Nanobody substitutions against a clostridial HPt domain

The target is an HPt domain-containing protein from Clostridia: MEMCGAEKRRGHGRSGKSMNIAEFYQSLGVNVNDVLNRLRNEGLIKKYLLKFAEDSSFSDLEKAISEKNYQNAFRAAHTIKGICLNLELRSLSGPSVELTELLRSGAPQEDILVNAFREFAAVYRDVVEKLAELK

The starting nanobody, numbered sequentially rather than by an antibody scheme: QVQLQESGGGLVQPGGSLRLSCAASGRISRRYIMSWFRQAPGKEREFVAVAFGDPDSGFYADSVQGRFTVSRDDAKNTVYLQMNSLKPEDTAVYYCAIDGASRGRKASRYWGQGTQVTVSA

In silico complex, binder last:
Amino acid sequence: MEMCGAEKRRGHGRSGKSMNIAEFYQSLGVNVNDVLNRLRNEGLIKKYLLKFAEDSSFSDLEKAISEKNYQNAFRAAHTIKGICLNLELRSLSGPSVELTELLRSGAPQEDILVNAFREFAAVYRDVVEKLAELK
Amino acid sequence: QVQLQESGGGLVQPGGSLRLSCAASGRISRRYIMSWFRQAPGKEREFVAVAFGDPDSGFYADSVQGRFTVSRDDAKNTVYLQMNSLKPEDTAVYYCAIDGASRGRKASRYWGQGTQVTVSA
């Protein structure tokens, strides 16, 4: 059942379900107390999580990769990496670091880039979908 | 569990066109990353194209850029590969693949069984 996900949403609006910050982090396998110990402000964490969900860096990354503009792809990936590390988005942090390092060279090998991108993108989209449920 | 079935392969002359389809059975989400790979005789499987999230964009191997176009029909759980200006070096078994994650976990990868494309005079 893990891969099963019927599309239940219409556009980018709120779903009929909401969750708090603790539930969000629990859904990622992260103890929210670890995040609060570092960031110390639940309201600020929520503010930045919602900003991350609206951030254009992922679409900028896709556009840059499609153009084979690896300098712009690097900048987009680097921005996402920084956000993931600061917000303790641990399921994304590893993939984002690997993708960023591949793009840093400006000449990534295509098969390696695609594999890193596929891993990152699948996890990113799952996280953003869950952020849409954050109250 | 998702199963993938490629179709549309065949024999074609150089310069010709084919359209491959890959249908997923079971439930699949727009979150999933859908892509095409190919494997020529005696060679390693290589990347061909990946479809990006929103629409009409993707990333292509240099060897197919400008000749192949990837697209998807989410209502039919199907990804397509339009192959134009085919060359003998495009001869291969073509595979579709998906990647998806749940609960923020590592992405799972699923492969189809492949469809043969042969380009020869």

Every structure and effect described here comes from computer prediction, not from measurement.

The first variant is S29A + F59S. Binder S29, in CDR1, has no steady contact with the target, while F59, in CDR2, rests against target I65, K68, L113 and V114. The variant is predicted to bind far more loosely than the starting design, our initial template. No reliable pose emerges. Taking an aromatic ring off a largely hydrophobic patch is the likelier cause, though S29A could contribute.

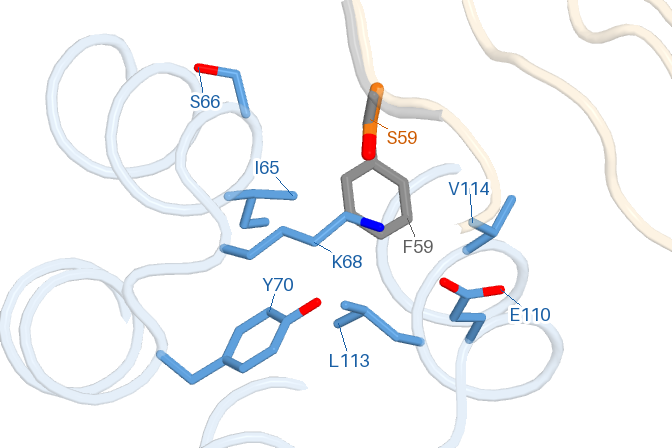
F59S laid onto the template's pose near target I65, K68, L113 and V114, with the old side chain gray, the new one orange and target residues blue. These views use one predicted model apiece and draw its polar contacts as dashes; a bond that most other predictions lack is treated as absent in the text.

F59Y + S108G adds a hydroxyl to that same ring and removes a CDR3 side chain with no steady target contact. Its predicted binding falls far short of the template's. Y59 keeps the old contacts, reaches target E110 and hydrogen-bonds to target Y70, while binder I33 loses target A122 and binder A101 loses target V123. These shifts hardly explain so large a drop. The hydroxyl may fit poorly, or glycine may loosen CDR3.

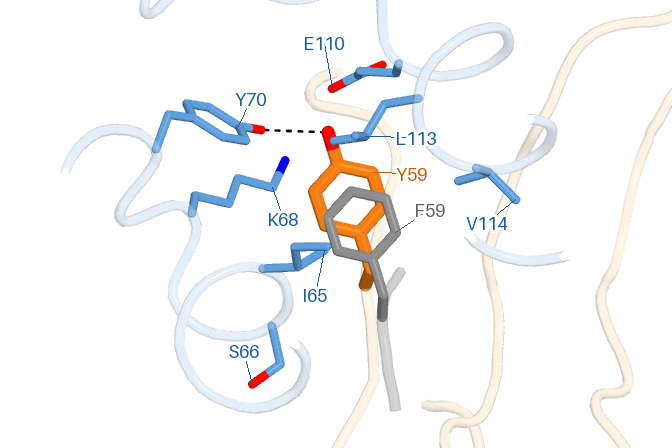
F59Y beside target I65, K68, Y70, E110, L113 and V114.

A101V enlarges a CDR3 residue that sits against target A122 and V123. With it, the binder is predicted to hold the target more firmly. V101 packs against target V123 and D126, and binder R105 now reaches target L28 and G29. The branched side chain probably fills the space along this helix better and helps seat the loop. A101V joins the template.

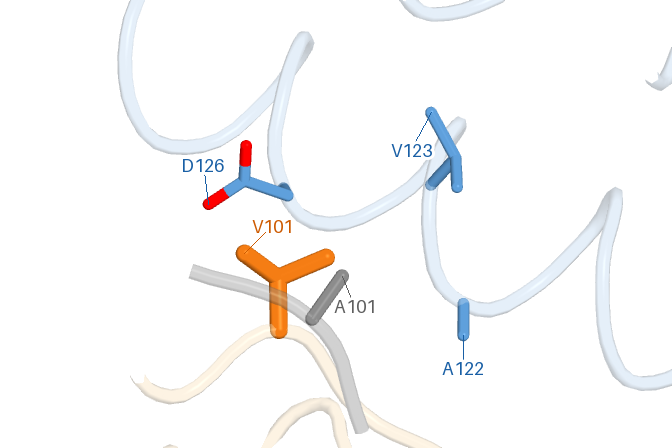
A101V with target A122, V123 and D126.

R31D reverses the charge of a CDR1 residue that lies against target R125 and, in the starting design, also pairs with target E129. For predicted binding, this is severely detrimental. The model finds no dependable pose. A short acidic side chain may be repelled by target D126 and E129 nearby.

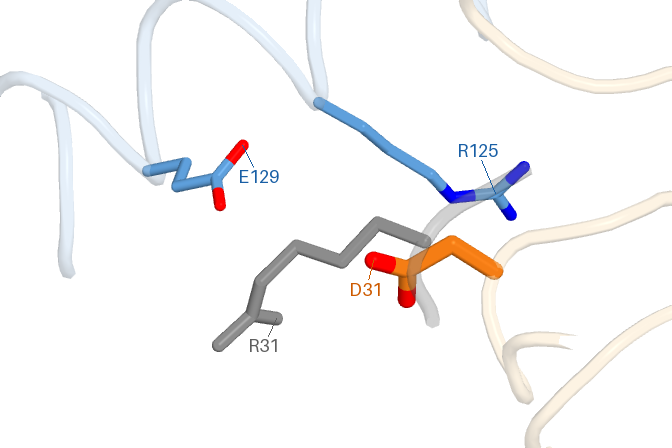
R31D near target R125 and E129.

I98D + D99Q alters two neighbors in CDR3. Binder I98 only grazes target R118, whereas D99 packs against it and forms a salt bridge. There is reason to expect much weaker binding from this pair. The complex cannot be placed with confidence. Glutamine gives up the charge pairing, and aspartate at 98 may disturb the base of the loop, so either could be responsible.

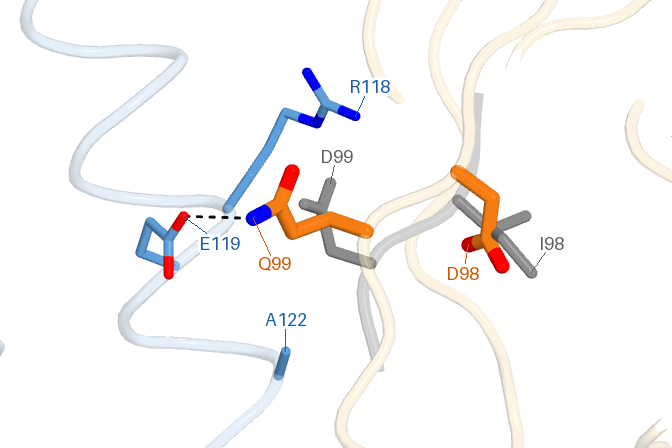
I98D + D99Q near target R118, E119 and A122.

R109D reverses another charge in CDR3. Binder R109 hydrogen-bonds to the side chain and backbone of target N115, but also sits near the like charge of target R118. The prediction is a major setback. D109 makes no steady contact, and binder R105 loses target L28 and G29. Arginine's reach and its support of the loop may matter more than the apparent repulsion.

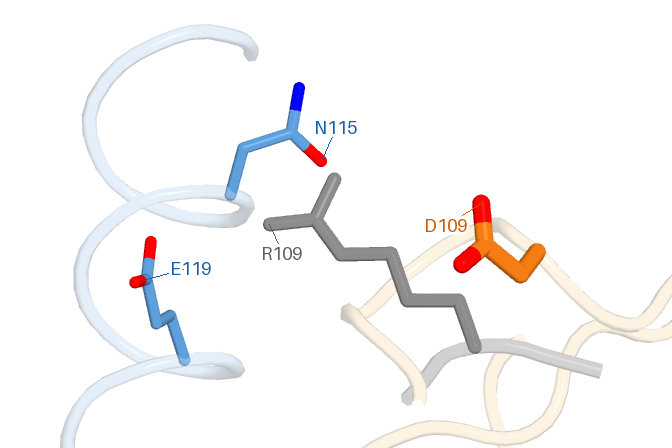
R109D with target N115 and E119.

R31Y puts an aromatic ring where the binder's arginine leans on target R125. This variant is predicted to bind much more loosely than the template. Y31 still touches target R125, but binder I33 loses target A122 and R125, and binder S35 loses its hydrogen bond to target R118. The rigid ring seems to pry CDR1 away from the helix.

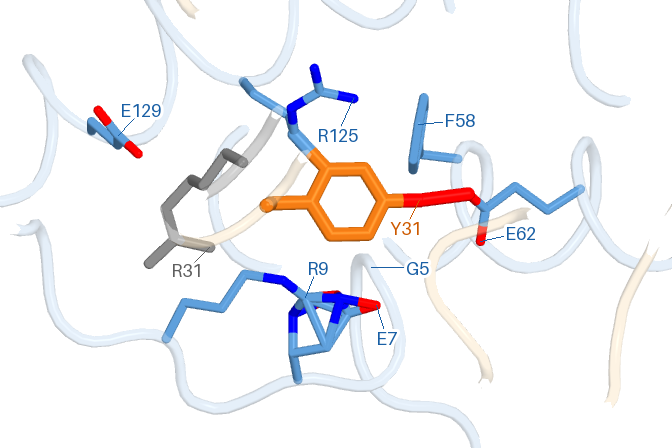
R31Y among target F58, E62, R125 and E129.

Y32F + S35N changes two more CDR1 residues. Binder Y32 just brushes target R125, and S35 hydrogen-bonds to target R118. The variant's computed binding badly underperforms the template's. No convincing pose is found. Asparagine may be too large for the space beside target R118, although the missing tyrosine hydroxyl cannot be ruled out.

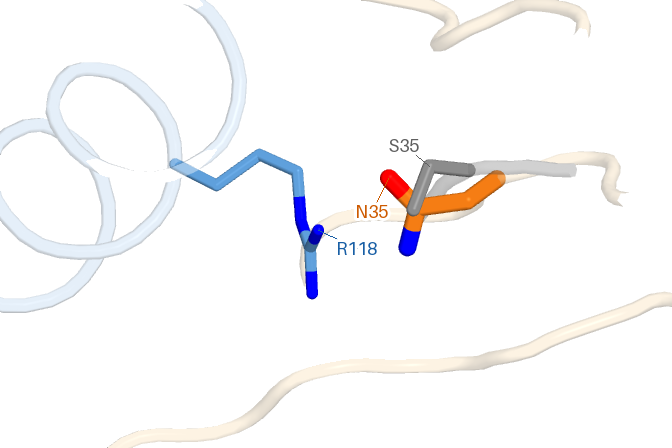
S35N beside target R118.

A97Y + D99E enlarges both binder A97, which lightly touches target R118, and D99, that arginine's salt-bridge partner. With these substitutions, the binder is expected to hold the target far less firmly. The pose is again uncertain. Keeping the negative charge is not enough here, perhaps because glutamate is too long or tyrosine crowds the site.

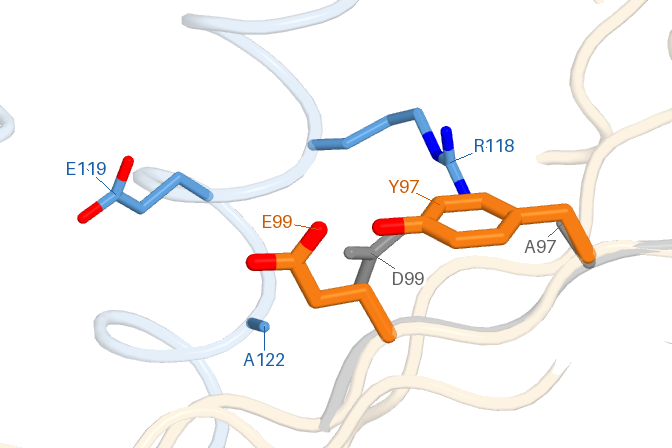
A97Y + D99E laid onto the template's pose near target R118, E119 and A122.

G53Y + D99M replaces a CDR2 glycine whose backbone hydrogen-bonds to target E62, along with the aspartate paired with target R118. As far as modelled binding goes, the combination is very harmful. It yields no trustworthy pose. Methionine cannot balance the arginine's charge, and tyrosine may not fit where glycine did, but the two effects cannot be separated.

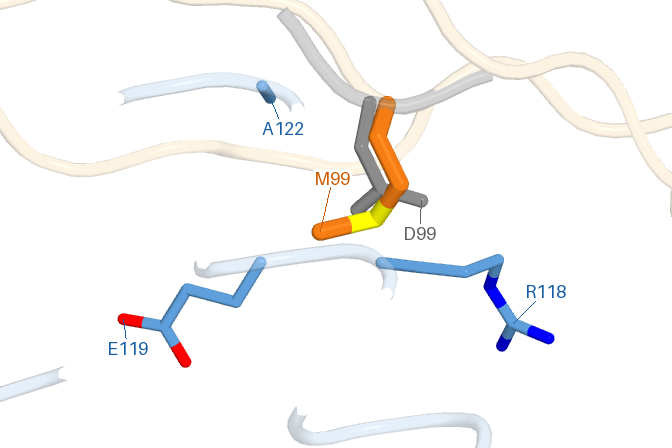
D99M near target R118, E119 and A122.

I33V + G53S trims one residue and extends another. Binder I33 contacts target R118, A121, A122 and R125, and G53 has its backbone bond to target E62. There is reason to expect that this makes binding stronger. V33 keeps target A121 and A122, while S53 retains the backbone bond and adds hydrogen bonds to target E62 and R125. Binder R31 also regains its salt bridge with target E129. Serine plausibly ties two target helices to CDR2 while valine eases the fit, though neither is tested alone. Both join A101V in the template.

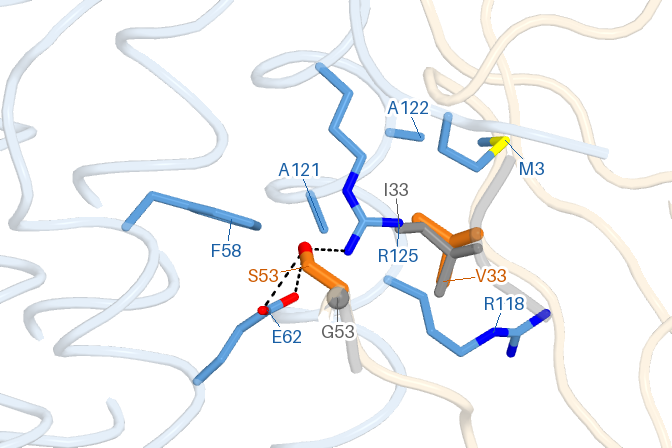
I33V + G53S with target E62, R118, A121, A122 and R125.

D99T changes the binder's salt-bridge partner for target R118 on its own. The computed result is a large setback. T99 hydrogen-bonds to target R118 and packs against it and A122, but the pose shifts and binder R109 loses its packing on that arginine. A neutral hydrogen bond appears to be a poor replacement for the charge pair.

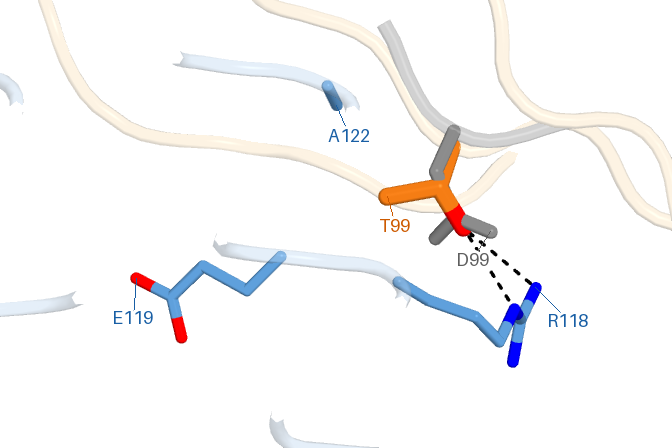
D99T with target R118, E119 and A122.

R105S + R109D removes two CDR3 arginines. Binder R105 lies against target L28, G29 and S91, and R109 now packs on target R118 despite their like charges. The variant is predicted to bind far more loosely. S105 has no steady contact, and although D109 forms a salt bridge with target R118, the pose moves and CDR1 loses contacts with target A122 and E129. Given its earlier result alone, R109D is the natural suspect, and a new salt bridge may be worth little if the rest of the interface slips.

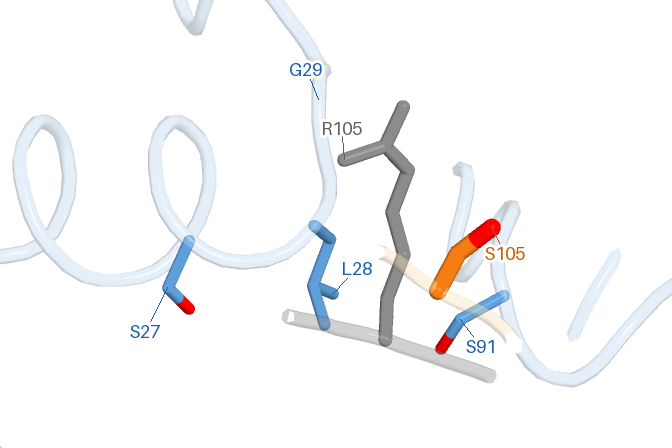
R105S near target S27, L28, G29 and S91.

R31A shortens the CDR1 arginine, which in this template packs on target R125 and D126 and pairs with target E129. Its predicted binding roughly parallels the template's. A31 touches all three residues without a salt bridge, so that bridge looks dispensable. The earlier losses at this position probably reflect the acid or ring introduced more than the arginine removed. The template keeps R31.

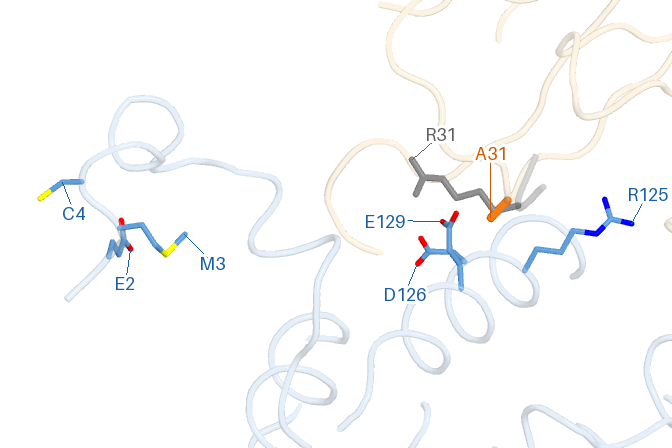
R31A with target R125, D126 and E129.

R31A + D99T removes the binder's salt bridges to both target E129 and target R118. With this pair, the binder is expected to hold the target less firmly. A31 packs on target R125 and D126, and T99 hydrogen-bonds to target R118. The single variants point to D99T as the cause, though the contacts do not explain why the loss is smaller than with D99T alone.

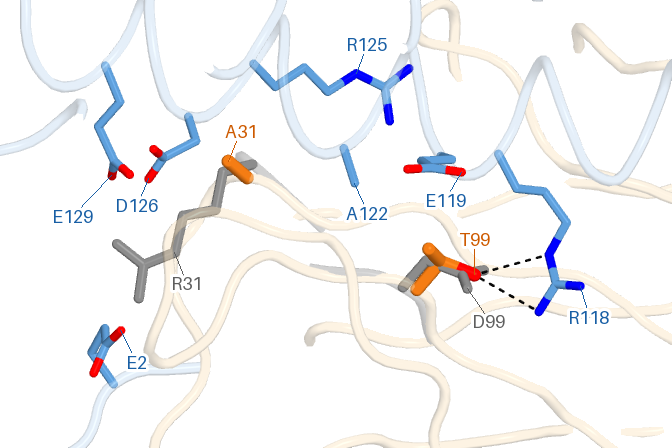
R31A + D99T with target R118, A122, R125, D126 and E129.

R105S by itself shortens the side chain that spans target L28, G29 and S91. For predicted binding, it is about neutral. S105 packs on target L28 and hydrogen-bonds to its backbone, perhaps offsetting the lost reach, while binder R31 loses its bridge to target E129. This supports R109D as the main problem in the earlier pair. The template keeps R105.

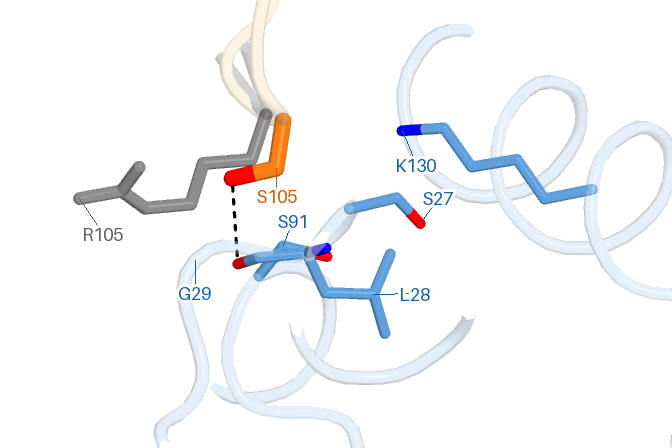
R105S beside target S27, L28, G29 and S91.

K106R swaps one basic residue for another at a CDR3 position with no steady target contact. Binding is expected to be neither appreciably stronger nor weaker. R106 also stays off the target, which probably explains the indifference, although binder D62 loses a backbone hydrogen bond to target E110. The template keeps K106.

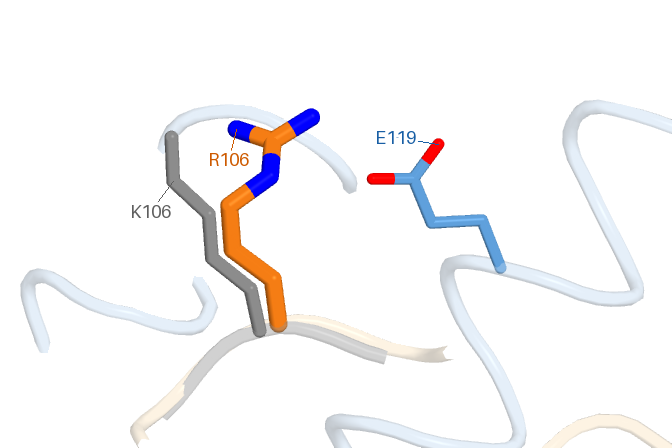
K106R near target E119.

The best design overall carries I33V + G53S + A101V and is predicted to bind better than the start, with a confidently modelled interface: QVQLQESGGGLVQPGGSLRLSCAASGRISRRYVMSWFRQAPGKEREFVAVAFSDPDSGFYADSVQGRFTVSRDDAKNTVYLQMNSLKPEDTAVYYCAIDGVSRGRKASRYWGQGTQVTVSA

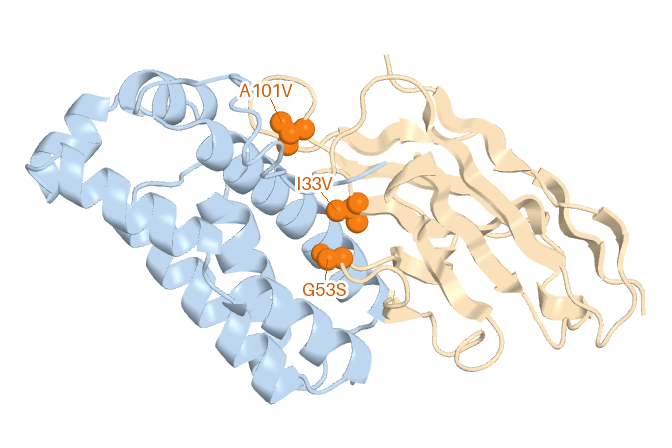
The final complex, with the target pale blue, the binder pale orange and side chains that differ from the start shown as orange spheres.

The predictions favor a binder built around target R118, with aspartate at binder 99 to pair with it, serine at 35 to hydrogen-bond to it, and F37 packed alongside. Every variant that replaces D99 fares worse. They also favor keeping R109, even though its charge looks mismatched. Binder F47, F52 and F59 cover the surface around target I65, V114 and F117, although only F59 is varied, and never alone.

Elsewhere, the predicted gains come from modest changes in size: valine at binder 101 against target V123 and D126, and valine at 33 over target A121 and A122 together with serine at 53 between target E62 and R125. There is some freedom to use alanine at binder 31, serine at 105 or arginine at 106. The predictions argue against an acid or aromatic ring at 31, an acid at 109, and, less certainly, extra bulk around target R118.